# Reading a minibinder interface on Acinetobacter lysozyme

The binder covers a mostly helical surface of an Acinetobacter lysozyme, where nonpolar side chains lie among polar and charged ones. The binder itself is a helical protein of 92 residues. Every structure and binding effect described here comes from computation, and none has been measured.

Target sequence: MYLKYMVSDLKKFEAAVNKVTVALNQNQFDALVSLTYNIGTGAFSDSTLLKKLNSGDYKGAAVQFDVWVKAGGKRMQGLVNRRALERKLFEKAV

Starting binder sequence: SEEAKNELRLALRILMIMDDRMLRRLRRERRELKRVFKEEDSEESASKLMSLLRKIFPESDIVKKFSKFSYKVLKRIMKDVVEVFADDLDDE

In the starting model, the binder's first helix lies across target Leu85, Lys88 and Leu89, reaching Asn27 and Asp30 on one side and Tyr37 farther along. Its fifth helix meets target Asn81, Arg82 and Leu85. Each variant is built from the best design so far, called the incumbent, and compared with it.

## 1. Met16 to Trp

Replacing binder Met16 with Trp is predicted to reduce affinity sharply. Methionine rests against target Leu10, Ser34 and Tyr37, and forms a backbone hydrogen bond with Tyr37. The variant cannot be placed reliably on the target, so its contacts are unknown. A flexible methionine can bend to fit an uneven surface, whereas the broad, rigid indole probably needs more room than this site offers.

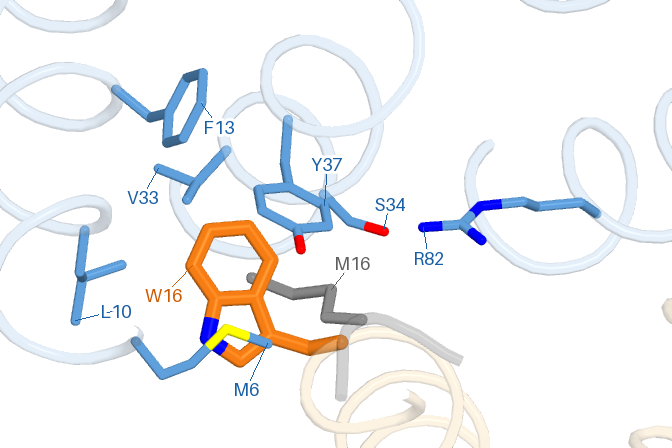
Binder Met16 to Trp near target Leu10, Ser34 and Tyr37, with the old side chain in gray, the new one in orange and target residues in blue. Throughout, dashed lines are the polar contacts of just the one model drawn; some don't hold up in repeat predictions, and the text doesn't count them.

## 2. Leu12 to Phe and Asp61 to Asn

The variant with Leu12 to Phe and Asp61 to Asn is predicted to perform far worse than the incumbent. Binder Leu12 sits against target Leu85, Glu86 and Leu89, while Asp61, in the fourth helix, touches target Leu3. No dependable binding arrangement emerges for the variant. An aromatic ring could crowd the leucine's site, but the lost charge at position 61 may also matter.

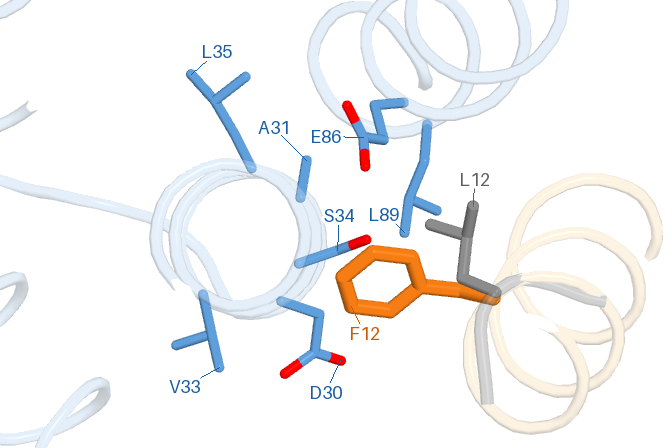
Binder Leu12 to Phe, with the variant laid onto the earlier design's pose, near target Ser34, Glu86 and Leu89.

## 3. Leu12 to Met and Ile17 to Lys

Bearing Leu12 to Met and Ile17 to Lys, the binder is expected to bind much less strongly. Again the model finds no trustworthy placement. Methionine stays nonpolar but lacks the branched shape that leucine presents to target Leu85 and Leu89. Lysine brings a charge to where binder Ile17 meets the nonpolar target Met6. Either replacement, or both, could explain the loss.

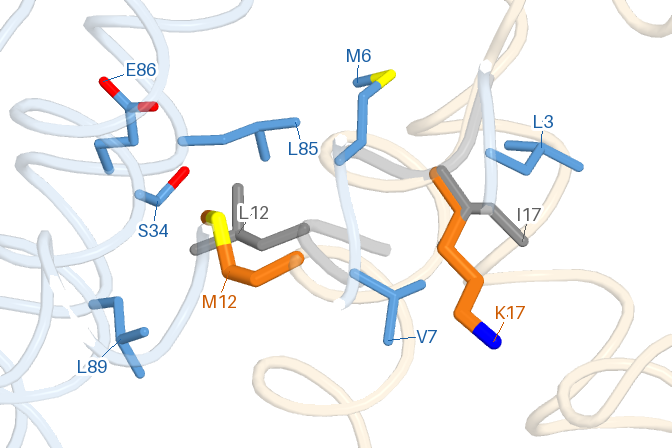
Binder Leu12 to Met and Ile17 to Lys, with target Met6, Leu85, Glu86 and Leu89.

## 4. Glu83 to Leu

With Glu83 replaced by Leu, the binder gains predicted affinity. This fifth-helix residue makes a backbone hydrogen bond with target Asn81 both before and after, so the contacts do not explain the gain. Leucine suits a helix and removes a negative charge from an acidic stretch of the binder, which may help. Leu83 is carried forward in the new incumbent.

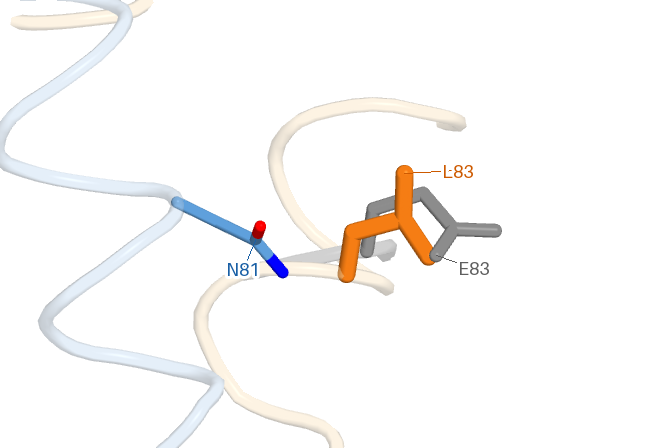
Binder Glu83 to Leu beside target Asn81.

## 5. Ile17 to Phe

Replacing Ile17 with Phe does essentially nothing to predicted binding. Binder Ile17 touches target Met6, and the larger ring keeps that contact while also reaching target Leu3. This spot seems to have room for another hydrophobic shape, but the extra contact brings no evident benefit. The incumbent keeps Ile17.

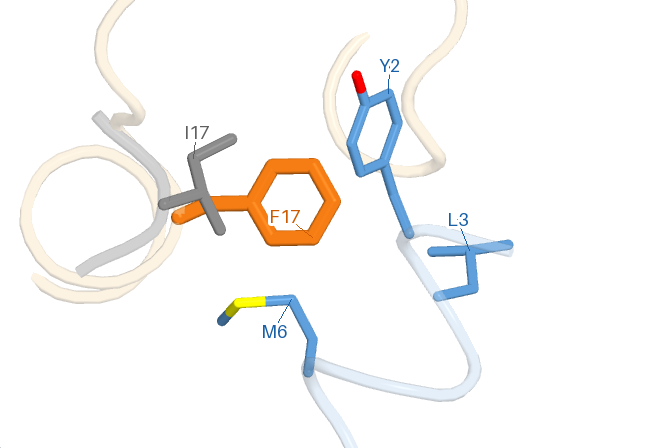
Binder Ile17 to Phe near target Tyr2, Leu3 and Met6.

## 6. Val84 to Ile

With Val84 changed to Ile, the binder falls far short of the incumbent in the predictions. Binder Val84 nestles against target Asn81 and Arg82, whereas the variant has no reliably modelled position on the target. Isoleucine is only one carbon larger, which suggests a tight fit here. A chemically conservative replacement can still be disruptive when space is limited.

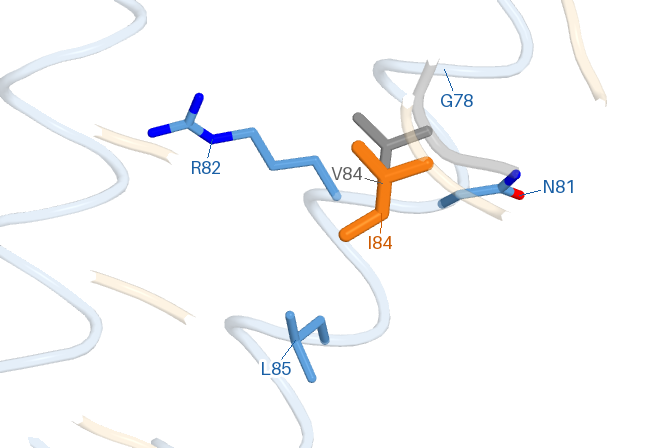
Binder Val84 to Ile among target Gly78, Asn81, Arg82 and Leu85.

## 7. Ala4 to Glu and Arg9 to Thr

Incorporating Ala4 to Glu and Arg9 to Thr is expected to leave affinity about the same. Binder Ala4 only grazes target Lys92, while Glu4 lies against it and forms a salt bridge. Binder Arg9 has a hydrogen bond to target Asn27 and a salt bridge with Asp30, but the short threonine merely brushes Asp30 and Leu89. Binder Lys5 also loses its contact with Lys92. Gains and losses may cancel, though their separate effects are unknown. Neither replacement is kept.

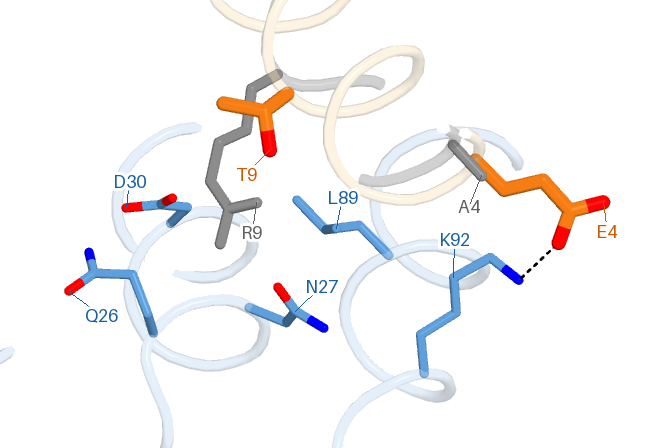
Binder Arg9 to Thr and Ala4 to Glu, with target Asn27, Asp30, Leu89 and Lys92.

## 8. Ala4 to Asn and Arg9 to Gln

The variant with Ala4 to Asn and Arg9 to Gln performs better than the incumbent in the calculations. Binder Asn4, like alanine, makes only glancing contact with target Lys92. Gln9 gives up the salt bridge but hydrogen bonds to both target Asn27 and Asp30, and also leans on Leu89. Binder Lys5 draws back from Asn27.

Glutamine's amide can donate and accept hydrogen bonds, which suits neighboring amide and carboxylate groups. Still, this comparison cannot divide the credit between the replacements. Both pass into the new incumbent.

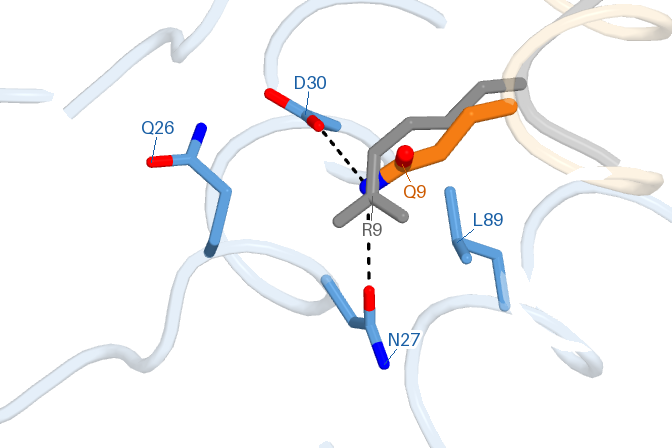
Binder Arg9 to Gln near target Asn27, Asp30 and Leu89.

## 9. Leu8 to Arg

Bearing Arg in place of Leu8, the binder is predicted to bind far more weakly. Binder Leu8 lies against target Lys88 and Leu89, and the variant yields no credible complex. Arginine would put a positive charge beside a lysine and take a nonpolar partner away from a leucine. Its different shape may be just as costly.

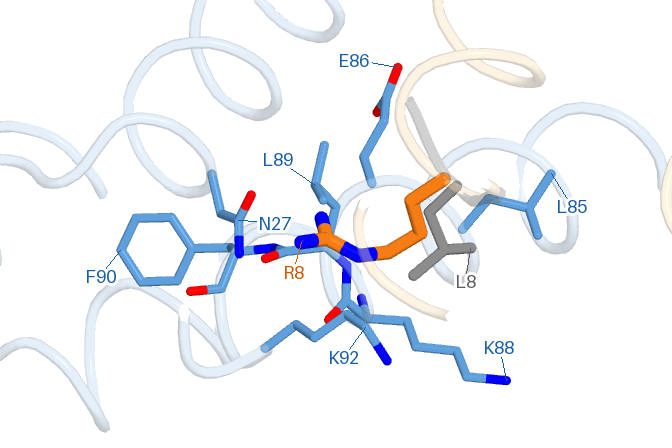
Binder Leu8 to Arg, with the variant laid onto the earlier design's pose, near target Leu85, Lys88, Leu89 and Lys92.

## 10. Val82 to Gln

The Val82 to Gln variant of the binder gains computed affinity. Neither side chain at this fifth-helix position makes lasting contact with the target. Elsewhere, binder Gln9 settles against target Asp30, and binder Asp87 loses contact with target Met76. Glutamine generally favors helices more than valine does, so the benefit may come indirectly through the binder's own structure. Gln82 joins the incumbent.

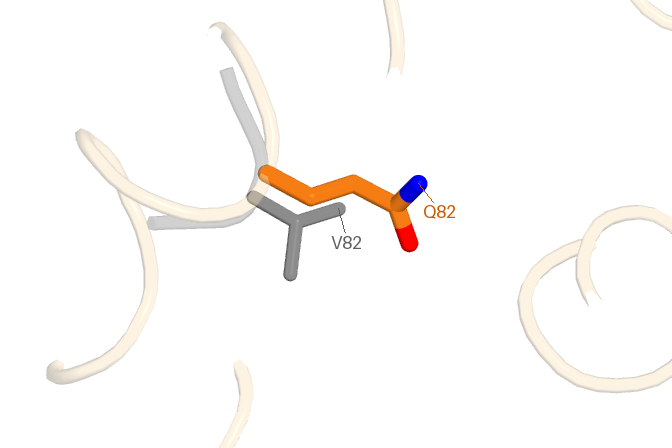
Binder Val82 to Gln, with no target residue close enough to be drawn.

## 11. Phe69 to Ile

Changing Phe69 to Ile reduces predicted binding relative to the incumbent. This binder residue sits in a loop and has no consistent target contact in either form. However, binder Gln9 no longer fits as closely against target Asp30. The aromatic ring may help support the binder's fold, but the contacts offer no direct explanation.

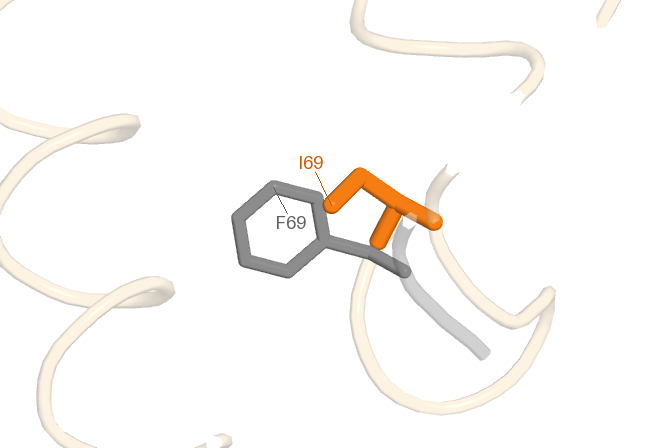
Binder Phe69 to Ile, with no target residue near enough to show.

## 12. Gln9 to Arg

With Gln9 returned to Arg, the binder is predicted to underperform the incumbent by a wide margin. Arginine keeps the hydrogen bond to target Asn27 and restores the salt bridge with Asp30, but loses glutamine's close fit against Asp30 and Leu89. Binder Lys5 regains contact with target Lys92.

This variant isolates position 9 and shows that, in the current design, the predictions strongly prefer glutamine. Its combination of hydrogen bonding and snug fit appears to be worth more than pairing opposite charges.

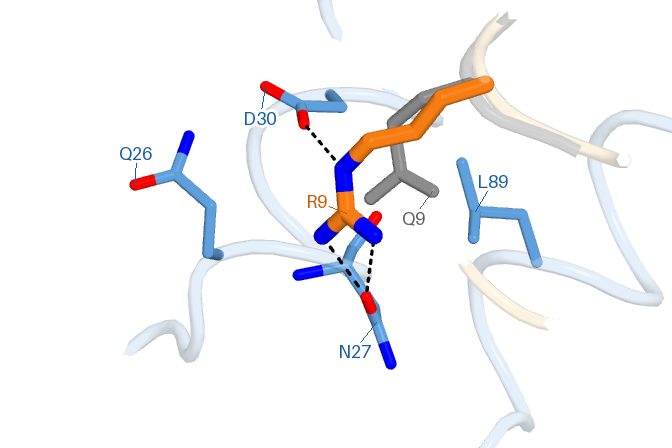
Binder Gln9 to Arg near target Asn27, Asp30 and Leu89.

## 13. Lys5 to Asp and Leu83 to Gly

Incorporating Lys5 to Asp and Leu83 to Gly is predicted to lower affinity. Binder Lys5 lightly touches target Asn27 and Lys92, whereas Asp5 has no stable target contact. Gly83 retains the backbone hydrogen bond to target Asn81, and binder Gln9 loosens against target Asp30. Glycine and aspartate both tend to be less favorable within helices than the residues they replace, so either could contribute.

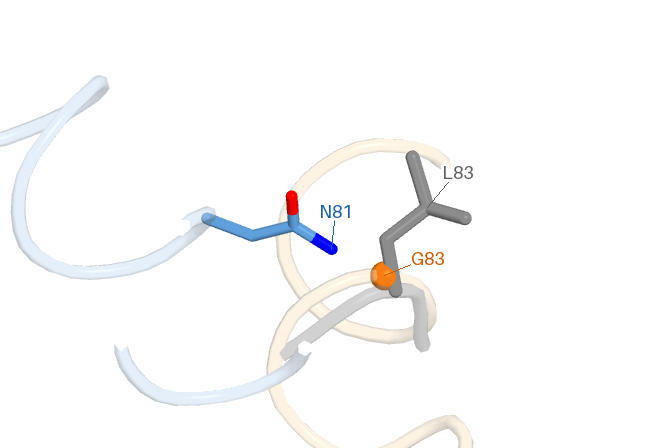
Binder Leu83 to Gly beside target Asn81.

## 14. Leu15 to Asp and Leu83 to Gly

The variant with Leu15 to Asp and Leu83 to Gly performs far worse than the incumbent in the predictions. Binder Leu15 rests on target Arg82 and Leu83 bonds through its backbone to target Asn81, but the variant's placement is too uncertain to read.

Aspartate might seem a natural partner for arginine, yet arginine also offers a hydrocarbon stem that suits leucine. Variant 13 tolerates Gly83 better, which casts suspicion on Asp15, although neither variant tests a replacement alone.

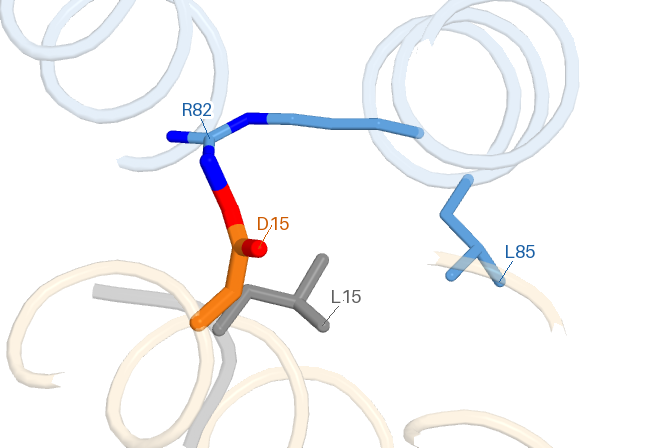
Binder Leu15 to Asp near target Arg82 and Leu85.

## 15. Lys65 to Gln

Bearing Lys65 to Gln, the binder is modelled as binding less strongly. Neither residue at this fourth-helix position holds a contact with the target. Binder Leu83 moves against target Asn81, but Gln9 loses its hydrogen bond to target Asn27 and its close fit with Asp30, and Leu12 parts from target Ser34. The weakened first-helix contacts fit the outcome, though it is unclear how this replacement causes them.

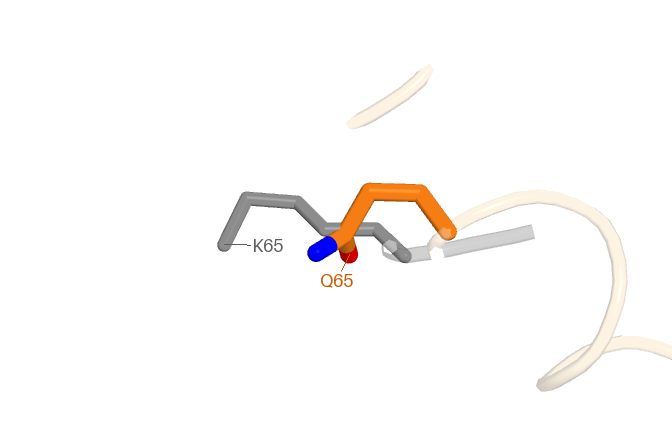
Binder Lys65 to Gln, with no target residue within drawing range.

## 16. Leu8 to Ile

The Leu8 to Ile variant loses a great deal of predicted affinity. Both binder side chains contact target Lys88 and Leu89, so the partners alone do not explain the drop. Isoleucine branches closer to the backbone, which may alter the fit or strain the helix. Together with variant 9, this suggests that leucine's particular shape matters as well as its nonpolar character.

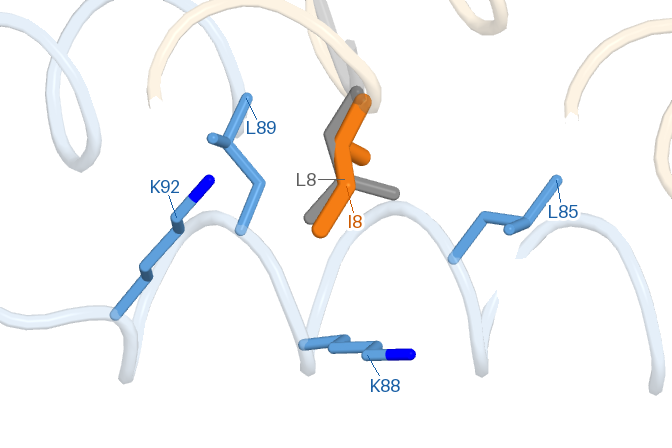
Binder Leu8 to Ile near target Leu85, Lys88, Leu89 and Lys92.

## What this target wants from a binder

The best design overall is variant 10, which carries Ala4 to Asn, Arg9 to Gln, Val82 to Gln and Glu83 to Leu. It is predicted to bind far better than the starting design, with a confidently modelled interface.

Final binder sequence: SEENKNELQLALRILMIMDDRMLRRLRRERRELKRVFKEEDSEESASKLMSLLRKIFPESDIVKKFSKFSYKVLKRIMKDVQLVFADDLDDE

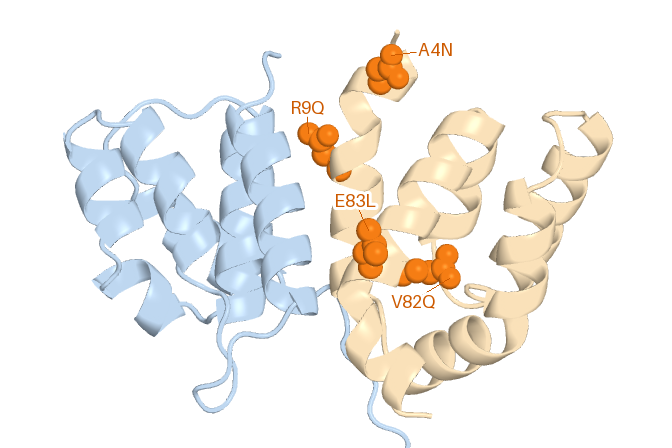
The whole final complex, with the target in pale blue, the binder in pale orange and side chains that differ from the start as orange spheres.

On the binder's first helix, the predictions favor closely fitting nonpolar side chains: Leu8 against target Lys88 and Leu89, Leu12 against Ser34, Leu85, Glu86 and Leu89, Leu15 against Arg82, and Met16 against Tyr37. The evidence is clearest for positions 8 and 16, which are tested alone. At position 9 they favor glutamine, whose neutral amide links target Asn27 and Asp30. Binder Asn4 adds a backbone hydrogen bond with target Lys92 in the final model, though its own contribution is untested.

On the fifth helix, the predictions favor a compact Val84 against target Asn81 and Arg82, Leu83 with its backbone bond to Asn81, and Gln82 away from the interface. Binder Asp80 also contacts target Leu85 but is never varied.

The predictions argue against extra bulk at binder positions 16 and 84, against charge or altered branching at position 8, and against arginine at position 9 despite its salt bridge. They also favor keeping binder Lys65 and Phe69, which appear to matter without steadily touching the target.